The target is a carrier domain-containing protein from Pseudomonadota.

Target sequence: MQHLEAVRNILGDVLNLGERKHTLTASSVLLGNIPELDSMAVVNVITALEEYFDFSVDDDEISAQTFETLGSLALFVEHKLSH

Starting binder sequence: PDLEELFRAMFGYGREKRRVARARNRRGYPELVRELERKRAELEALLREFLRENGLEELLPFIDLFLDPFDPDFDVDREFFFLPVAARRRERRQ

This is the structural model for those sequences.
Amino acid sequence: MQHLEAVRNILGDVLNLGERKHTLTASSVLLGNIPELDSMAVVNVITALEEYFDFSVDDDEISAQTFETLGSLALFVEHKLSH
Amino acid sequence: PDLEELFRAMFGYGREKRRVARARNRRGYPELVRELERKRAELEALLREFLRENGLEELLPFIDLFLDPFDPDFDVDREFFFLPVAARRRERRQ
């Protein structure tokens, strides 16, 4: 997963995780496992990804699966950048 | 409603809240407010249904606090992603 490190850093920044971001791996569960990841945090993470990677995300491109793990989020980013 | 439908409605509502907050005094603001109100109504209907289906009717009077369209920093809806866990805990306790 080419963008895993950048996505981990963005998550840590948006959620204010500090050093806890370093415990996140590609298999780490996000939704339902990180209390800081609430509905507005999901919006803020997507906004930060759009700004960092310079793409646009439509509302219908996002699902709970997208935020299932750090890896699934990184794969979403990789998919957006390939098109 | 299933969790995917609820998640998508929450995401769309949150995105529209951000758009409205950024568009104050810009062309198209009234249209953005109308879209926000439509997304709020859709989310509210789904949330009410979810609360009833999961035996959480005591939360129905508080839905307006979860759905304040003009507070982009308001964070009470984080319990929204944990409602299925709360519903399962209530079910097990019964």

All structures and outcomes here were predicted by computation, and none has been tested experimentally.

## Mutant 1

The first mutant, F11W+F81A, had far lower predicted affinity than the starting design, which remained the reference, meaning the best design so far. In the binder's first helix, F11 had rested against target V42, V43, I46, D59 and I62, a mostly hydrophobic patch. The loop residue F81 had no lasting contact. The mutant could not be placed reliably on the target. Tryptophan may have been too bulky for the patch, although the loss of F81 could also have mattered.

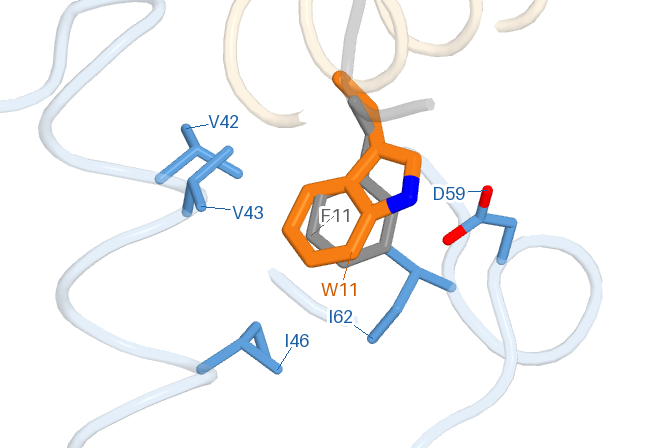
F11W beside target V42, V43, I46, D59 and I62, with the old side chain in gray, the new one in orange and target residues in blue. Throughout, dashed lines are the polar contacts of just the one model drawn; the discussion ignores those that don't recur across predictions.

## Mutant 2

With D75E, computed binding was essentially unchanged, and the substitution was not kept. The binder's loop aspartate had only grazed target D38. The longer glutamate lay against target D38 and M40 but brought its negative charge near that of D38, so added contact and repulsion may have cancelled.

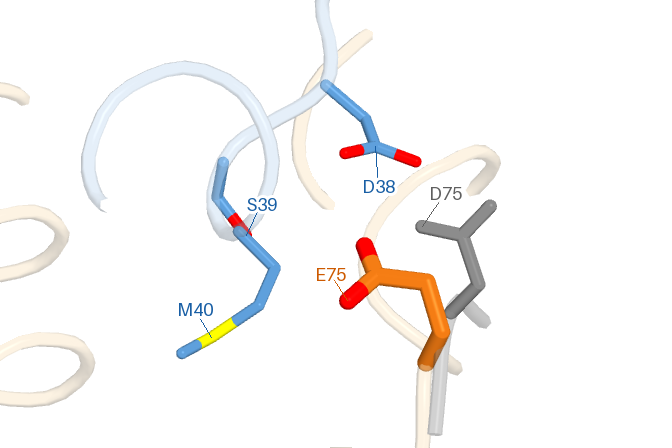
D75E with target D38, S39 and M40.

## Mutant 3

E4V+R15L sent computed binding sharply down. In the binder's first helix, E4 had touched target S63 and A64 and hydrogen-bonded to the A64 backbone. Binder R15 had lain against target V43, formed salt bridges with E50 and D59, and hydrogen-bonded to the V57 backbone. Neither new side chain could make those polar bonds, and no dependable complex emerged. The two effects could not be separated.

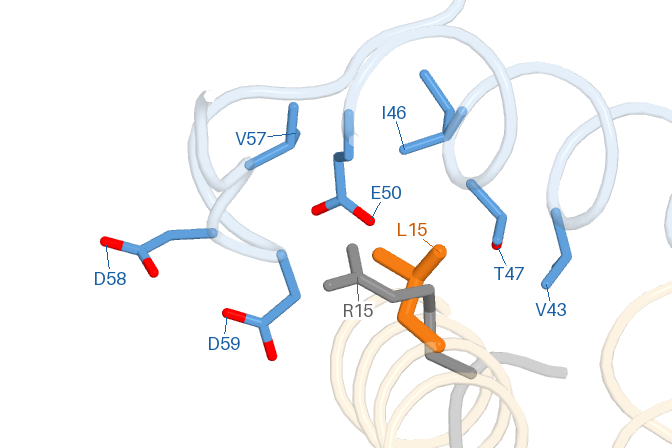
R15L among target V43, I46, T47, E50, V57, D58 and D59.

## Mutant 4

Predicted affinity was higher for G14S+D77M, which became the reference. Binder G14, in the first helix, had skimmed target M40 and V43, whereas serine settled against S39. In the binder's fifth helix, methionine traded the hydrogen bond between D77 and target S39 for packing against S39 and V42.

Binder D75 also engaged target D38 and the S39 backbone, while binder R18 moved from target T47 to M40. Replacing a charge near a valine with a flexible, nonpolar chain plausibly helped, but neither substitution was tested alone.

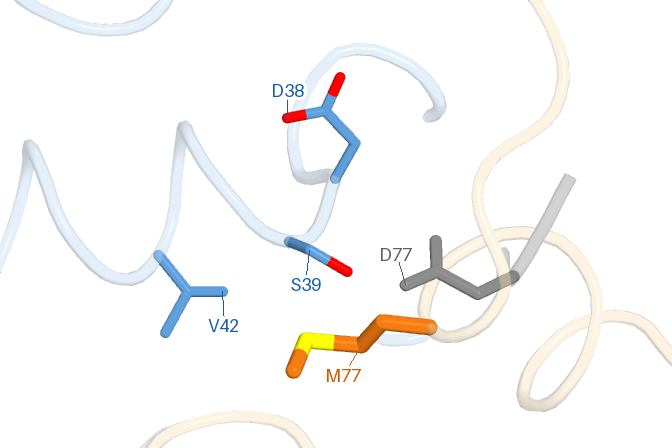
D77M with target D38, S39 and V42, the old binder overlaid on the new pose.

## Mutant 5

F7S lowered predicted affinity by a wide margin. The ring of F7, in the binder's first helix, had spanned target L31, I62, S63 and A64. Serine still touched S63 and A64 and hydrogen-bonded to the A64 backbone, but reached neither hydrophobic residue. Contacts from binder S14, R18 and R78 also disappeared. Evidently a hydrogen bond was a poor exchange for covering target L31 and I62.

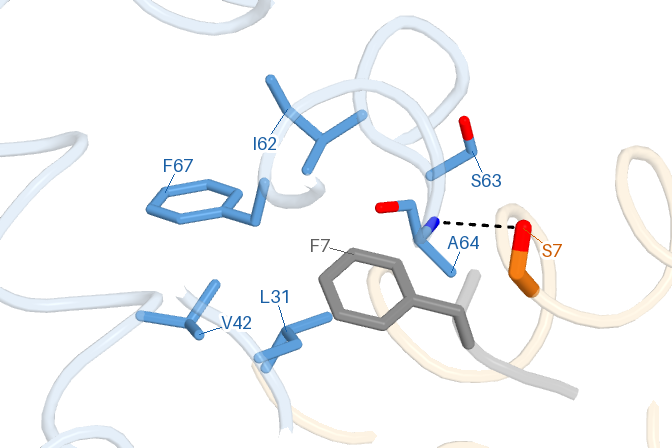
F7S facing target L31, V42, I62, S63, A64 and F67.

## Mutant 6

Computed binding went down with L3A+R89K. Neither binder position, in the first and sixth helices respectively, engaged the target consistently before or after. Binder E4 even gained contact with target S63, so the contacts did not explain the decline.

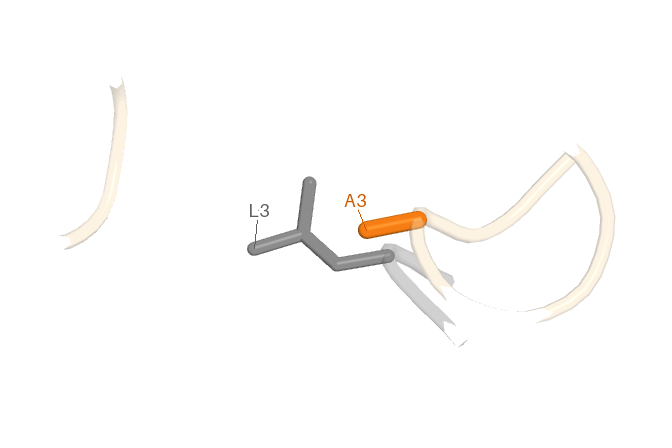
L3A, with no target residue near enough to draw.

## Mutant 7

For F7Y+F11R, predicted affinity was far lower. The binder's two phenylalanines had together covered target L31, V42, V43, I46 and I62, and the mutant's position on the target was uncertain. Tyrosine added a hydroxyl and arginine a full charge, both costly to bury against nonpolar side chains. Either could have been responsible.

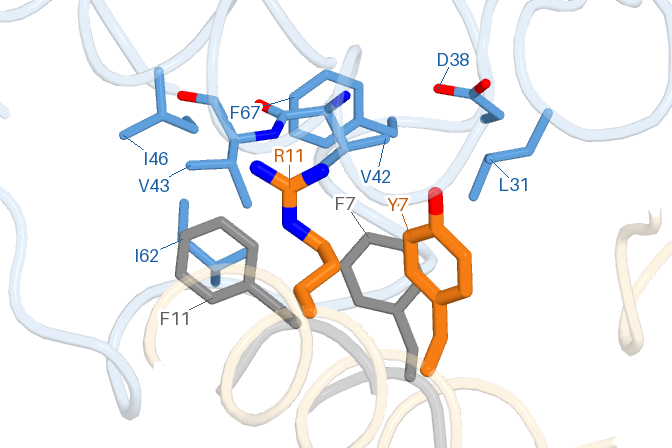
F7Y+F11R overlaid on the earlier pose, with target L31, D38, V42, V43, I46, I62 and F67.

## Mutant 8

D75Y brought computed binding down. In the reference, binder D75 sat close to the like charge of target D38, but it also hydrogen-bonded to the side chain and backbone of target S39. Tyrosine held no stable contact, and the binder shifted. Binder F74 met target D38, but binder M77 left target V42, F82 left target G32, and R78 lost its salt bridge to target D38. The small acid's hydrogen bonds seemed to outweigh its repulsion.

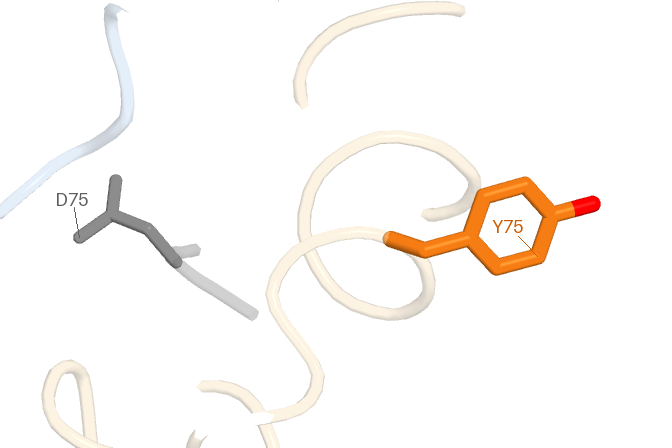
D75Y with the old binder overlaid on the new pose and no target residue in drawing range.

## Mutant 9

A large drop in predicted affinity followed F7A+R15K, and the complex could not be modelled with confidence. Alanine removed the binder ring that covered target L31 and I62. Lysine preserved the charge facing target E50 and D59 but lacked arginine's broad, flat end. Given the result with F7S, losing the ring may have been enough, so the cost of lysine remained unknown.

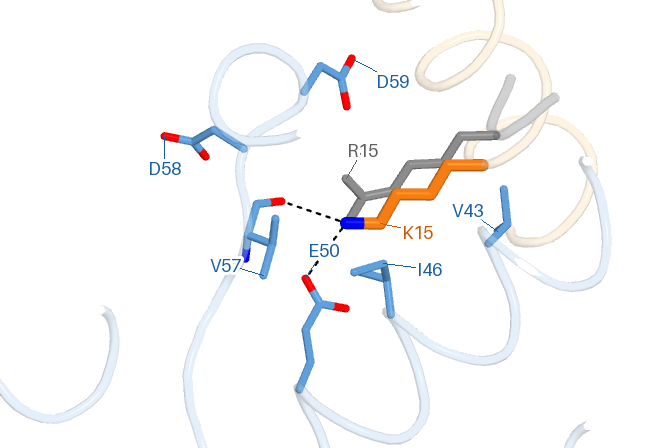
R15K near target V43, I46, E50, V57, D58 and D59.

## Mutant 10

N54H+D75A had lower predicted affinity than the reference. Position 54, in the binder's second helix, stayed clear of the target either way. Alanine at 75 gave up the hydrogen bonds to target S39. Binder M77 also lost target S39 and V42, and binder R78 its salt bridge with target D38. The resemblance to D75Y suggested that the aspartate steadied this region, though N54H may have contributed.

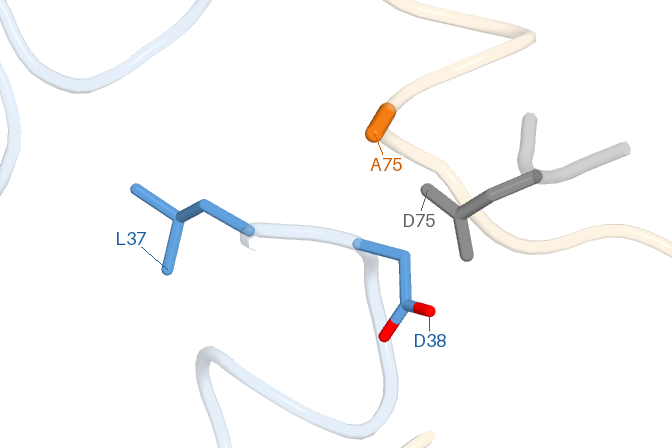
D75A with target L37 and D38, the old binder superimposed on the new pose.

## Mutant 11

Computed binding fell steeply with R15S+D75E, which gave no trustworthy arrangement of the two proteins. Serine was too short to replace binder R15 against target V43, E50 and D59, while glutamate lengthened the side chain bonded to target S39. D75E had been neutral earlier, making R15S the likelier cause, although that test preceded the new contacts at binder position 75.

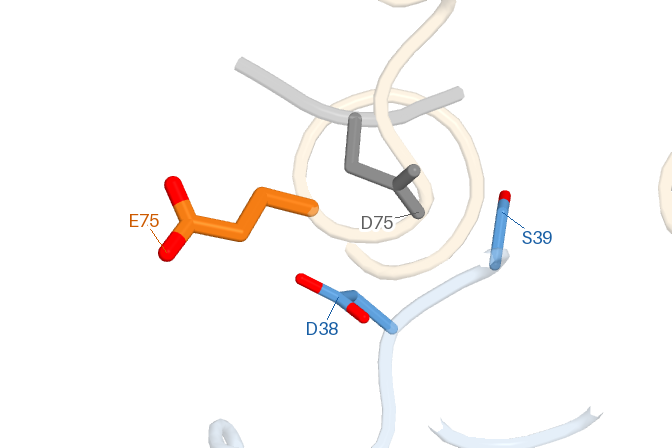
D75E overlaid on the earlier pose, beside target D38 and S39.

## Mutant 12

R15W raised predicted affinity and was carried forward as the new reference. The binder gave up arginine's salt bridges to target E50 and D59 and its hydrogen bond to the V57 backbone. In return, tryptophan lay across target V43, I46, V57 and D59.

Binder R18 left target M40 and N44 for V43 and a hydrogen bond with T47. Binder M10 gained contact with target S39 as binder S14 lost it. A positive charge was therefore dispensable at position 15. The site appeared to reward a large side chain with a flat face, which arginine and tryptophan share and leucine, lysine and serine lack.

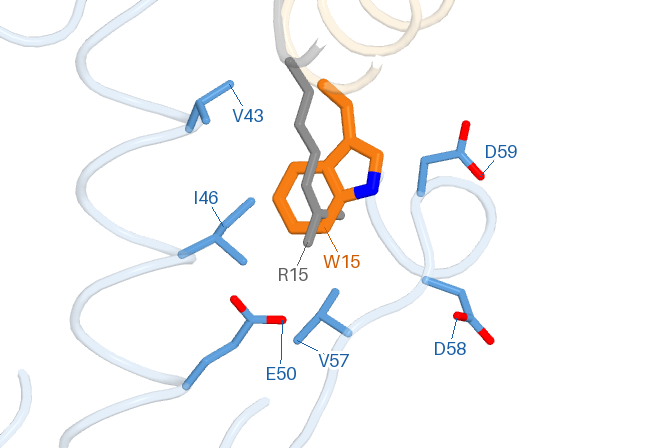
R15W against target V43, I46, E50, V57, D58 and D59.

## Mutant 13

With R88Y+R89Y, predicted affinity was lower. These positions in the binder's sixth helix had no persistent target contact as either arginine or tyrosine. Elsewhere, binder D75 and R78 gained polar bonds to target M40 and D38, respectively, while binder M10 left target S39 and binder M77 left target V42. Those mixed, indirect changes offered no clear explanation.

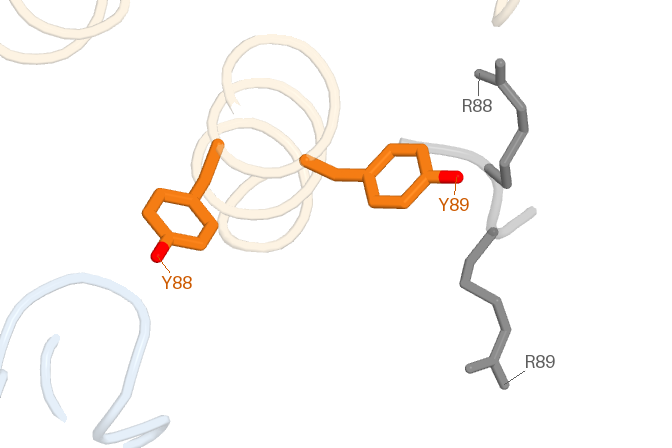
R88Y+R89Y with the old binder overlaid on the new pose and no target residue close enough to show.

## Mutant 14

R8E+R18L drove computed binding far down. In the binder's first helix, R8 had hydrogen-bonded to the backbone of target I62, while R18 had touched target V43, hydrogen-bonded to T47 and formed a salt bridge with E50. The binder shifted, leaving glutamate against target A64 and leucine against S39 and M40.

Binder F7 slipped off target I62 and S63, and binder E4 lost its hydrogen bond and approached the like charge of target E68. Removing two positive charges and adding a negative one probably suited this acidic target poorly.

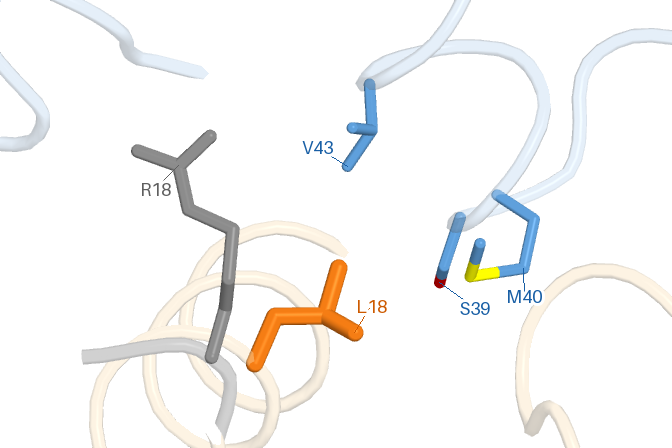
R18L with target S39, M40 and V43, the old binder overlaid on the new pose.

## Mutant 15

Predicted affinity held about level for R8N+K39Y, so the reference stayed. Binder N8 touched target S63 and hydrogen-bonded to the backbone of A64 instead of I62. In the binder's second helix, tyrosine replaced the salt bridge from K39 to target D59 with a hydrogen bond and packing. Binder F7 traded target I62 for V42 and F67, and binder F11 lost target V43. Neutral polar groups seemed able to stand in for these two charges, at least together.

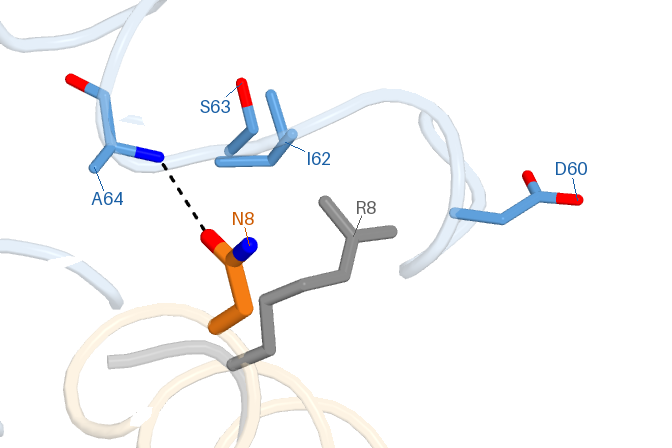
R8N near target D60, I62, S63 and A64.

## Mutant 16

R18L on its own made predicted affinity much lower, and no reliable binding geometry was found. Leucine could offer nonpolar surface to target V43, but could neither hydrogen-bond to T47 nor pair with E50. With tryptophan at binder position 15, R18 had supplied the salt bridge to E50, which may explain its importance. R18L thus did not need R8E to cause a large loss.

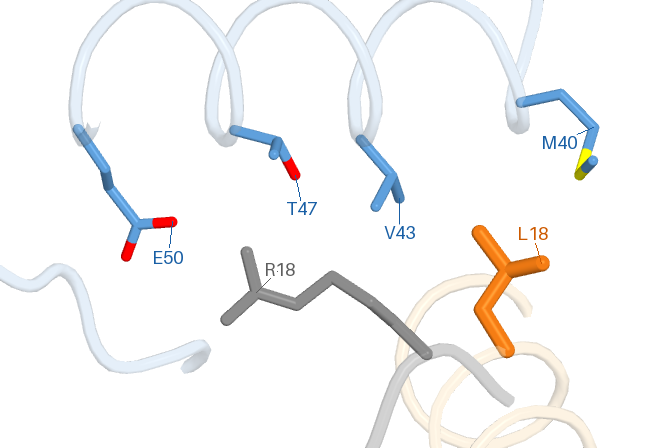
R18L beside target M40, V43, T47 and E50.

## Mutant 17

F62A made no appreciable difference to computed binding and was not retained. This binder loop position had no regular target contact with either side chain, and the only change was that binder E4 came to touch target A64. The ring appeared to add little to the interface.

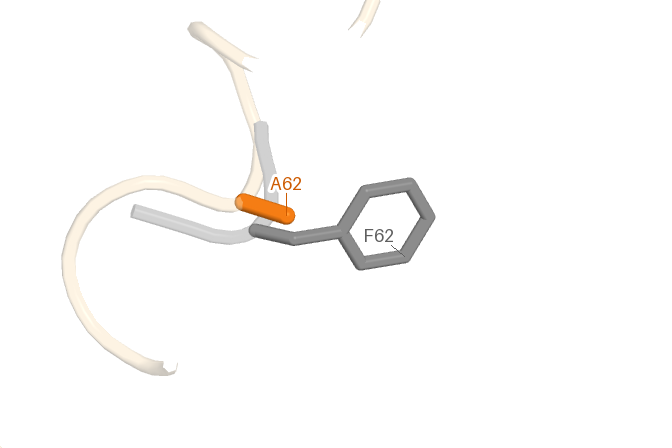
F62A, with no target residue within drawing distance.

## Mutant 18

Predicted affinity was far lower with E4F+K39G, and the binder's placement became uncertain. Phenylalanine could not make the hydrogen bond from binder E4 to the backbone of target A64. Glycine removed the salt bridge from binder K39 to target D59, offered nothing in return as tyrosine had, and may have loosened the second helix. Neither substitution could be singled out.

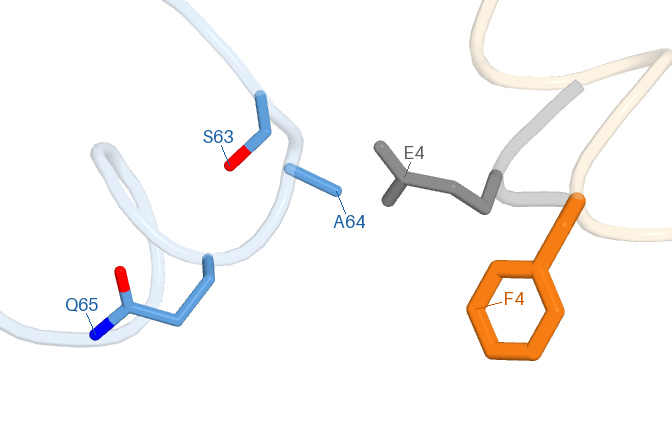
E4F overlaid on the earlier pose, with target S63, A64 and Q65.

## Mutant 19

Computed binding went up with S14H+K17F, and both substitutions were kept. In the binder's first helix, S14 had only brushed target S39 and V43, whereas histidine rested against S39 and M40. Binder K17 had grazed target M40, and phenylalanine made no sustained contact.

The backbone of binder M77 gained a hydrogen bond to target S39, and binder R78 regained its salt bridge with target D38. Binder R8 exchanged its bond to target I62 for contact with S63. Histidine filling space beside the target was the more direct explanation, but K17F was never separated from it.

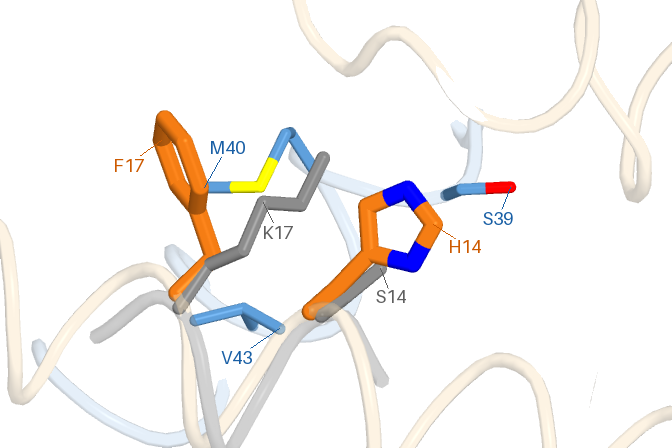
S14H+K17F with target S39, M40 and V43.

## What the predictions favored

Mutant 19 was the best design overall. It carried G14H+R15W+K17F+D77M relative to the start, with far higher predicted affinity and a confidently modelled interface.

Final binder sequence: PDLEELFRAMFGYHWEFRRVARARNRRGYPELVRELERKRAELEALLREFLRENGLEELLPFIDLFLDPFDPDFDVMREFFFLPVAARRRERRQ

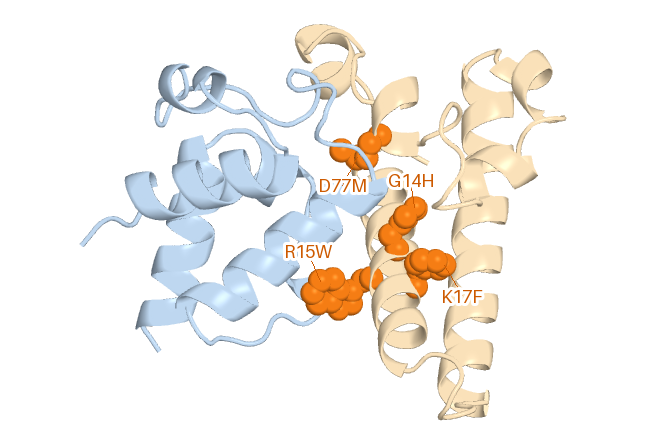
The final complex, with the target in pale blue, the binder in pale orange and side chains that differ from the start as orange spheres.

The predictions favored aromatic side chains along the binder's first helix: F7 over target L31 and I62, F11 over target V42, V43, I46 and I62, and W15 over target V43, I46 and V57. Histidine at binder position 14 and methionine at 77 extended the packing around target S39, although each arrived with another substitution.

Around that core, the predictions favored polar partners. Binder R18 served target T47 and E50, and an acid at binder position 75 hydrogen-bonded to target S39, while binder R78 paired with target D38. Binder E4 bonded to the backbone of target A64, and binder positions 8 and 39 tolerated neutral hydrogen-bonding replacements together.

The clearest things to avoid, by these predictions, were shrinking binder F7, replacing R18 with leucine, and putting tyrosine at 75. Evidence from paired substitutions also argued against altering F11, placing a smaller side chain at 15, putting alanine at 75, or making position 4 hydrophobic.